# Mutating a minibinder against a Treponema GCN5-related N-acetyltransferase

Target sequence: MTALPIELIPTADRDFTEIEALYRAAIRHMQETGIDMWDYRRYPSADILRNDIRRRQLFTARHAPSGRIAVCVVLNGECDAQYDTAQWRFPATNPLIVHRLCVHPDFQRYGYGSAVMKHVLNQAETGGYESVRLDAFSRNRPSLAMYEKLGFRKAGEAHGVKGTFYLLEKDCTHSG

Starting binder: MSEKEEQIELMERYLAERGFMPPEVREEVRRLAEELYDELVARGGEVTDETMRRMAREVMSRVYFGYP

Predicted starting complex, target first:
């Protein structure tokens, strides 16, 4: 697939309504297709998203023809407590953590997830991070296939009421 | 107010600042925080900024993953 051009832009308070609509639509779509891993009243909730925006950690890429937000991602250095149990290849260093990556249902299967992650990997390498880490739901086969193609490897597992999540890592010296 | 009550309220404030205190989970958050605090004290641990941050991370993990 030809690379999808994107510009990853930090968000501000004025973007909240559109961001909220994106997450609500994605969660509804996941429930309808049997990938029930999020609950907007619990996680990611409105307050979590507002905090991500306030801390300037929530980024978007827009679909150029329509101007609509196509994908959201949160980037920071904060690991979930279950990450402590993984066998990370690059321990105790400066990882970039990907959270709440979410493609609007209207823009799924066009490569936005992959394009964002390629941008994130390049940004991590140029920004001095040693690795990129994330968790991915074990039943979300399209996401897992995408991460495998991008060179992520499984370092461990996290467990939730909805099932198992794989803890994935890519080293920044092997950027694509 | 007791030391325990004071520390739990500080943890709840920390979690609220990060958005991890929506109405649907507030009772769960308090119960977990109290349980983790009691476990720390029972094993002779000290209440420090580090141990409180670790407890907050555990609570945030349970809000995210929903596991016991």
């Amino acid at each position: 697939m030809t690379a999808l051009p994107i510009e990853l832009i930090p968000t501000a308070d004025r973007d909240f309504t559109e961001i909220e609509a994106l997450y609500r639509a994605a969660i509804r779509h996941m429930q309808e297709t049997g990938i029930d891993m999020w609950d907007y009243r619990r996680y990611p909730s409105a307050d979590i998203l507002r905090n991500d925006i306030r801390r300037r950690q929530l980024f978007t890429a827009r679909h150029a023809p329509s101007g609509r937000i196509a994908v959201c991602v949160v980037l920071n250095g904060e690991c979930d407590a279950q990450y402590d149990t993984a066998q990370w290849r690059f321990p105790a260093t400066n990882p970039l953590i990907v959270h709440r990556l979410c493609v609007h249902p209207d823009f799924q299967r066009y490569g936005y997830g992959s394009a964002v992650m390629k941008h994130v990997l390049n940004q991590a390498e140029t920004g001095g991070y040693e690795s990129v880490r994330l968790d991915a739901f074990s039943r979300n086969r399209p996401s897992l296939a995408m991460y495998e193609k991008l060179g992520f490897r499984k370092a461990g597992e996290a467990h939730g009421v909805k099932g198992t999540f794989y803890l994935l890592e890519k080293d920044c010296t092997h950027s694509g | 107010m007791s030391e325990k009550e004071e520390q739990i309220e500080l943890m709840e404030r920390y979690l609220a600042e990060r958005g991890f205190m929506p109405p649907e989970v507030r009772e769960e958050v308090r119960r977990l925080a109290e349980e983790l605090y009691d476990e720390l004290v029972a094993r002779g641990g000290e209440v420090t900024d580090e141990t409180m941050r670790r407890m907050a991370r555990e609570v945030m993990s349970r809000v995210y993953f929903g596991y016991p």

All structures and mutation effects described here were predicted by computation, not measured.

## F20N

The starting binder served as the first reference, the design to beat. F20N put asparagine in place of a loop phenylalanine that rested against target Y43 and I48.

The mutation was predicted to be strongly unfavorable for binding and was dropped. No reliable bound structure emerged, probably because a small polar amide could not cover this hydrophobic patch as a ring did.

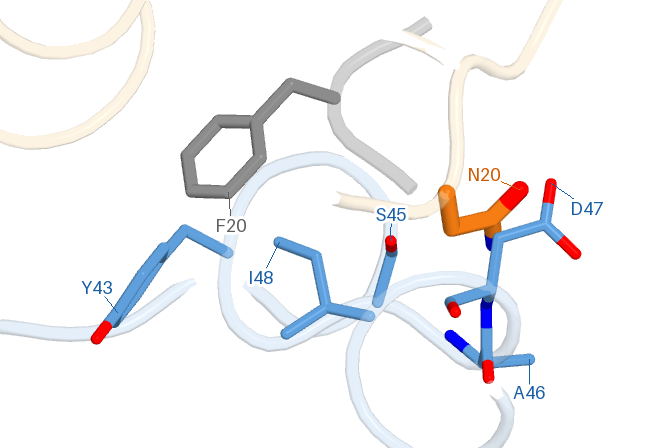
F20N overlaid on the reference pose, with the old side chain gray, the new one orange, and target residues, including Y43 and I48, blue. In every panel, a dashed line is a polar contact in that particular model; the discussion ignores those that don't recur across predictions.

## R18D

Binder R18, in helix 1, formed a salt bridge with target E78 while lying near the positive target R55. R18D reversed its charge.

This design was predicted to bind far less avidly than the reference and could not be placed with confidence. Losing arginine's particular fit was a likely cause, perhaps compounded by repulsion from target E78.

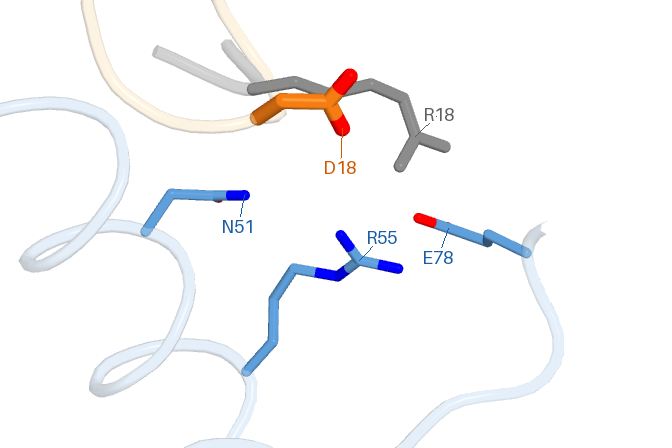
R18D overlaid on the reference pose beside target N51, R55 and E78.

## E58R

Binder E58, in helix 3, only grazed target A81. E58R made this position positive.

In the model, the mutation rendered the binder stickier toward the target, and this design became the reference. R58 lay against target A81, and the salt bridge to target D84 passed from binder R57 to binder R54. Binder F65 and Y67 also gained packing, although R57 lost further contacts. A positive side chain plausibly suited the acidic stretch containing target E78, D80 and D84.

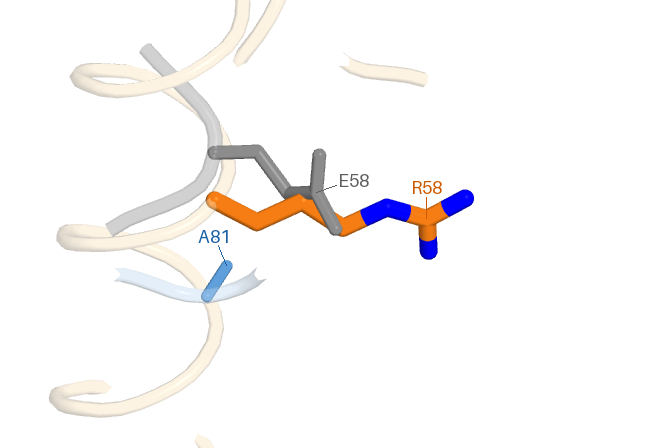
E58R beside target A81.

## Y67I

In the binder's C-terminal loop, Y67 lay across target Q82, A158, H159 and G160. Y67I exchanged its ring for a branched aliphatic group.

The mutation was predicted to be very detrimental to binding and was set aside. The binding mode became uncertain, suggesting that isoleucine could not replace tyrosine's broad, flat surface.

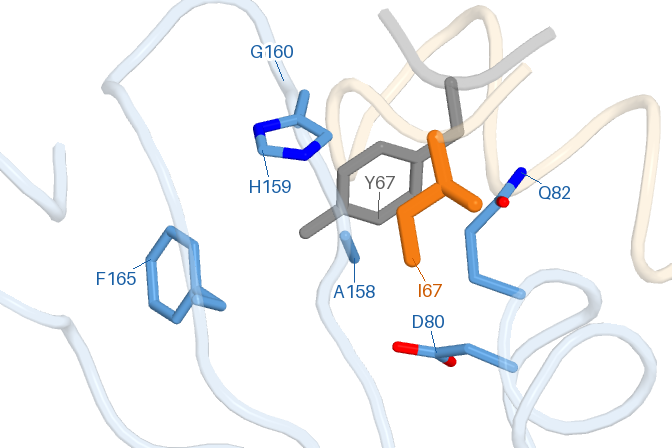
Y67I overlaid on the reference pose near target Q82, A158, H159 and G160.

## S61F

Binder S61, in helix 3, hydrogen-bonded to the backbone of target A81. S61F introduced a large nonpolar ring.

Predicted binding was much looser than for the reference, with no dependable pose. Phenylalanine lacked the hydroxyl for that bond and may also have crowded the target loop.

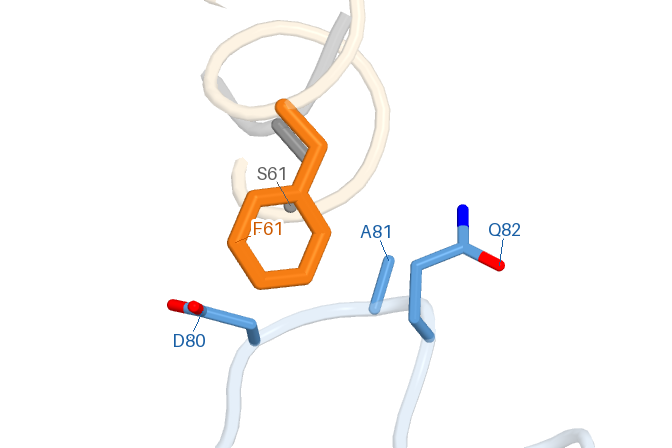
S61F overlaid on the reference pose beside target D80, A81 and Q82.

## G19A

Binder G19, in the loop after helix 1, lightly brushed target S45, D47, I48 and N51. G19A added a methyl group.

Computed affinity was far lower than the reference's, and the complex was poorly defined. Glycine may have been needed for a tight space, or for backbone angles that other residues adopt poorly.

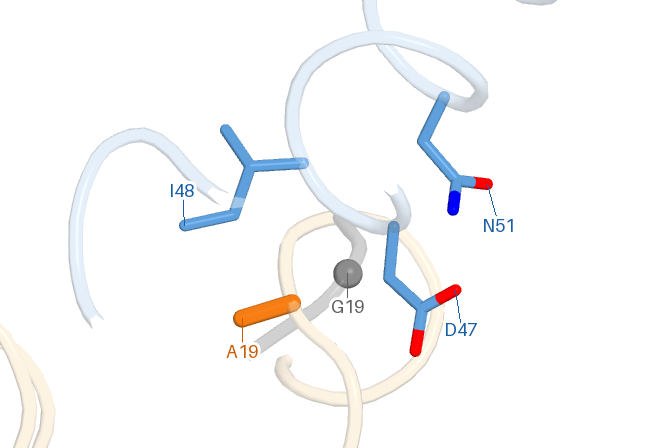
G19A overlaid on the reference pose near target D47, I48 and N51.

## M60K

Binder M60, in helix 3, made only marginal contact with target D80. M60K supplied a similarly flexible chain with a positive tip.

The mutation was predicted to favor binding and joined E58R in the reference. K60 formed a salt bridge with target D80, while the bridge from binder R54 to target D84 disappeared. The new charge pair apparently outweighed that loss.

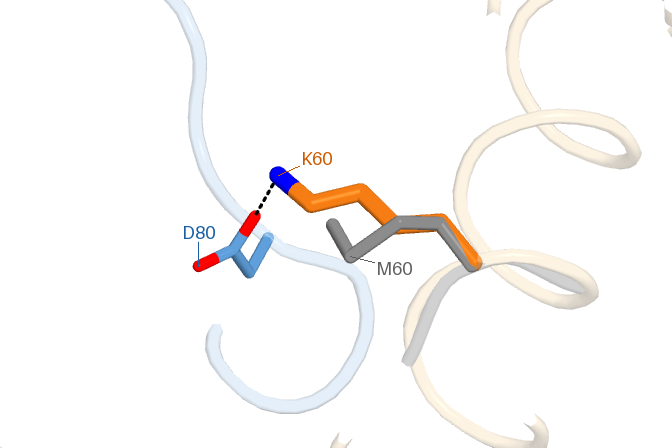
M60K beside target D80.

## Y64F

Binder Y64, just past helix 3, leaned on target R42. Y64F removed only its hydroxyl.

This design was expected to bind far less avidly than the reference and was dropped. F64 still met target R42. Elsewhere, binder E28 gained a salt bridge to that residue, and binder R18 lost its packing against target R55. These contacts did not explain so large a decline. Y64 had hydrogen-bonded to target D135 in the starting design, but that bond was absent from the reference.

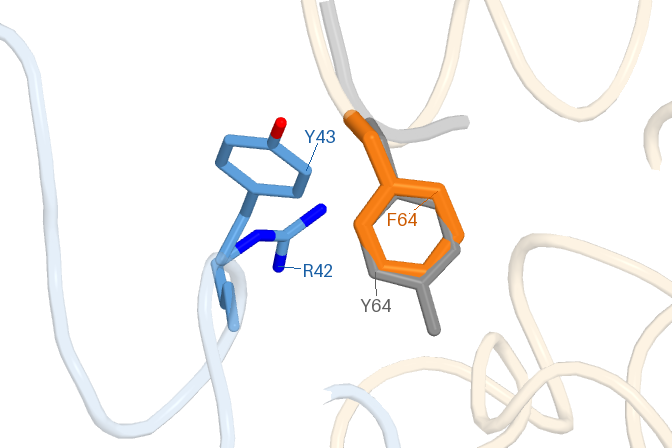
Y64F beside target R42 and Y43.

## A16M

Binder A16, in helix 1, scarcely reached target N51. A16M lengthened the side chain while keeping it nonpolar.

The mutation left the modelled binder much less sticky and was discarded. No trustworthy pose was available to explain why, though the added bulk may have disturbed the end of the helix.

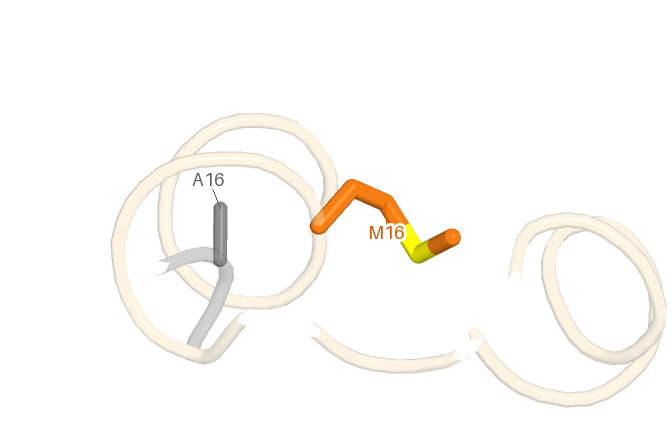
A16M, with no target residue close enough to be drawn.

## F20Y

F20Y added a hydroxyl to the binder loop ring that covered target Y43 and I48.

The mutation was predicted to be roughly neutral for binding, so the reference kept F20. Y20 preserved both contacts and added a hydrogen bond to target R100. Taken with F20N, this suggested that the ring mattered most. A new hydrogen bond often only repays the cost of stripping water from its partners.

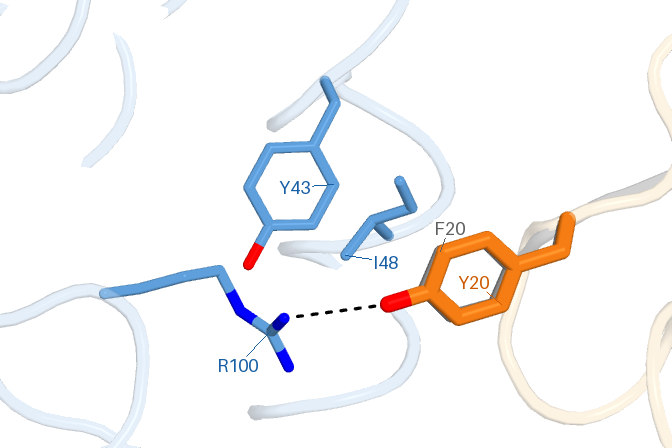
F20Y among target Y43, I48 and R100.

## F65W

Binder F65, in the C-terminal loop, touched target Y43 and shared a backbone-to-backbone hydrogen bond with target V161. F65W enlarged its ring system.

Predicted binding was about indistinguishable from that of the reference, which stayed unchanged. W65 kept both interactions, reached target K162 and hydrogen-bonded to target D80. The extra contacts brought no clear gain, so aromatic surface here was probably not limiting.

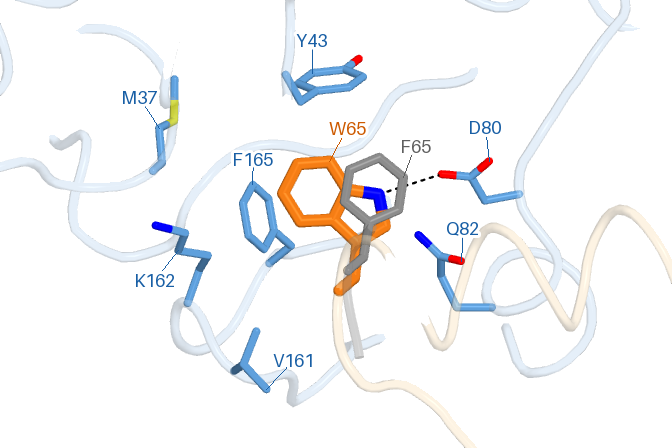
F65W among target Y43, D80, V161 and K162.

## R18K

In helix 1 of the reference, R18 paired with target E78 and lay against target R55. R18K replaced its guanidinium group with an amine of the same charge.

Modelled affinity was far lower, and arginine was retained. K18 kept the salt bridge and made a backbone hydrogen bond to target N51, but no longer packed against target R55 despite remaining near its charge. Charge alone thus seemed insufficient. Arginine's flat end can stack against another arginine, which may have mattered here.

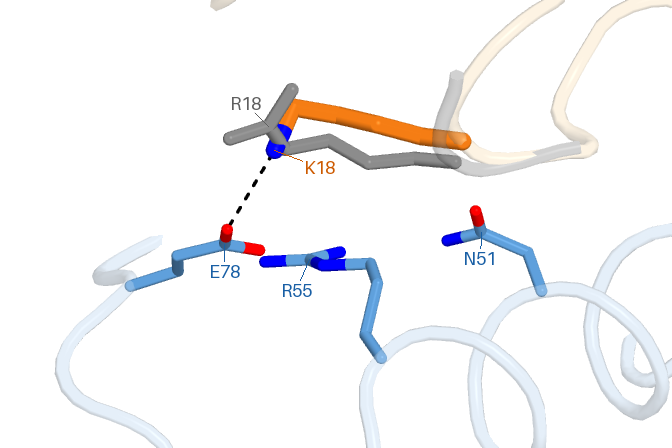
R18K beside target N51, R55 and E78.

## G19S

G19S placed a small polar side chain on the binder loop glycine that skimmed target S45, D47, I48 and N51.

The mutation was computed to be highly unfavorable for binding and was not kept. As with alanine, no convincing complex formed, supporting the inference that this turn had little tolerance for a side chain.

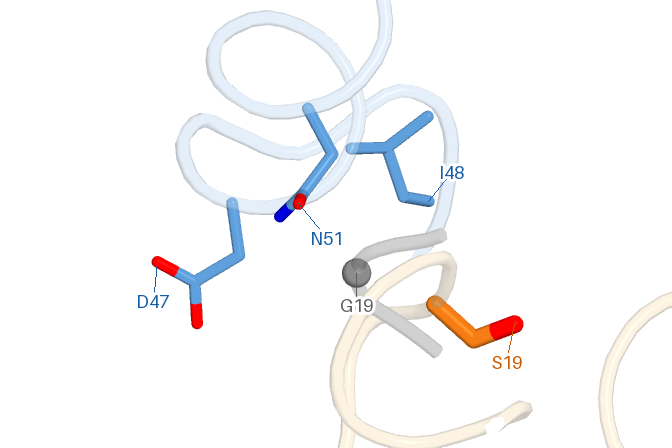
G19S overlaid on the reference pose near target D47, I48 and N51.

## R18S

R18S substituted a short, neutral residue for the binder's helix 1 arginine, which contacted target E78 and R55.

This design was predicted to bind much less avidly than the reference, and its placement was unreliable. Serine presumably supplied neither the salt bridge nor the packing.

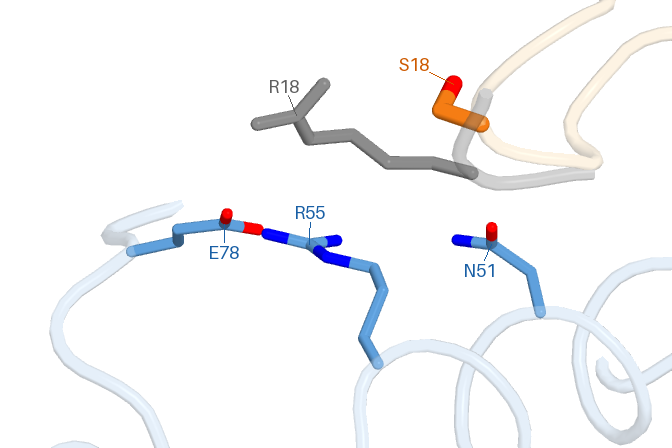
R18S near target N51, R55 and E78.

## F65D

F65D put a small acid at the binder loop position that touched target Y43 and bonded to the backbone of target V161.

The mutation made the modelled binder stickier, and this design became the reference. D65 gave up both contacts and settled against target G160. Binder Y67 moved from target Q82 onto target R42 and Y43, while binder S61 switched its hydrogen bonding from target A81 and Q82 to D80. The gain may have come from this rearrangement of the tail more than from aspartate's own contact.

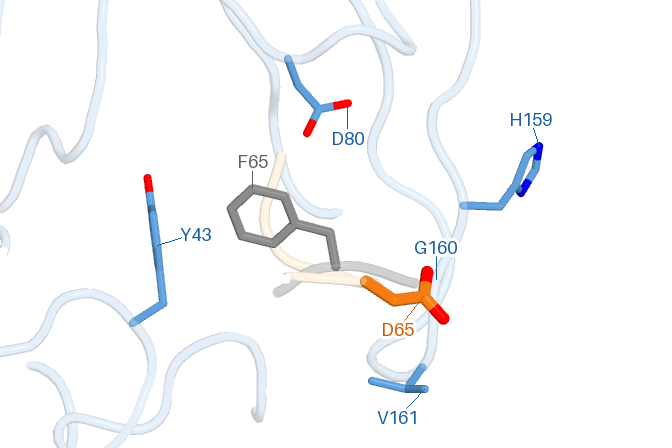
F65D among target Y43, D80, G160 and V161.

## E58R, M60K and F65D together

The best design carried these three mutations and was predicted to bind far better than the starting binder, with a confidently modelled interface.

Its sequence: MSEKEEQIELMERYLAERGFMPPEVREEVRRLAEELYDELVARGGEVTDETMRRMARRVKSRVYDGYP

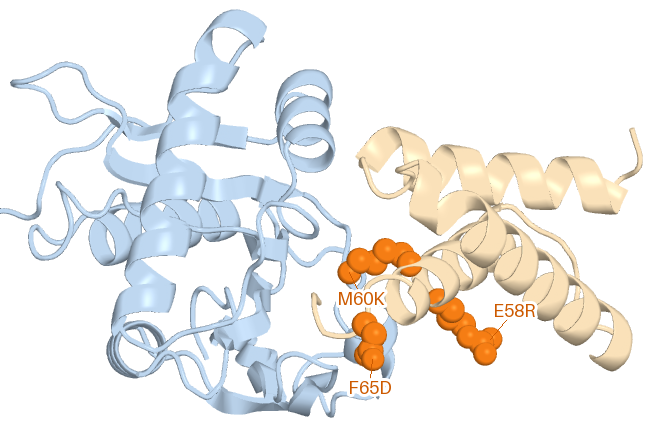
The whole final complex, with the target pale blue, the binder pale orange, and the E58R, M60K and F65D side chains as orange spheres.

## What this target wanted from a binder

Around the end of binder helix 1, the predictions favored arginine at 18 against target E78 and R55, glycine at 19, and phenylalanine or tyrosine at 20 over target Y43 and I48. Along helix 3, they favored positive residues facing the target's acidic stretch: R58 and K60 alongside the original R57, with a small hydrogen-bonding serine at 61. In the binder's tail, they favored tyrosines at 64 and 67 against target R42, and aspartate over an aromatic ring at 65.

The predictions argued against added bulk at binder positions 16, 19 and 61, and against removing the rings at 20 and 67. Even the conservative mutations R18K and Y64F were ones to avoid.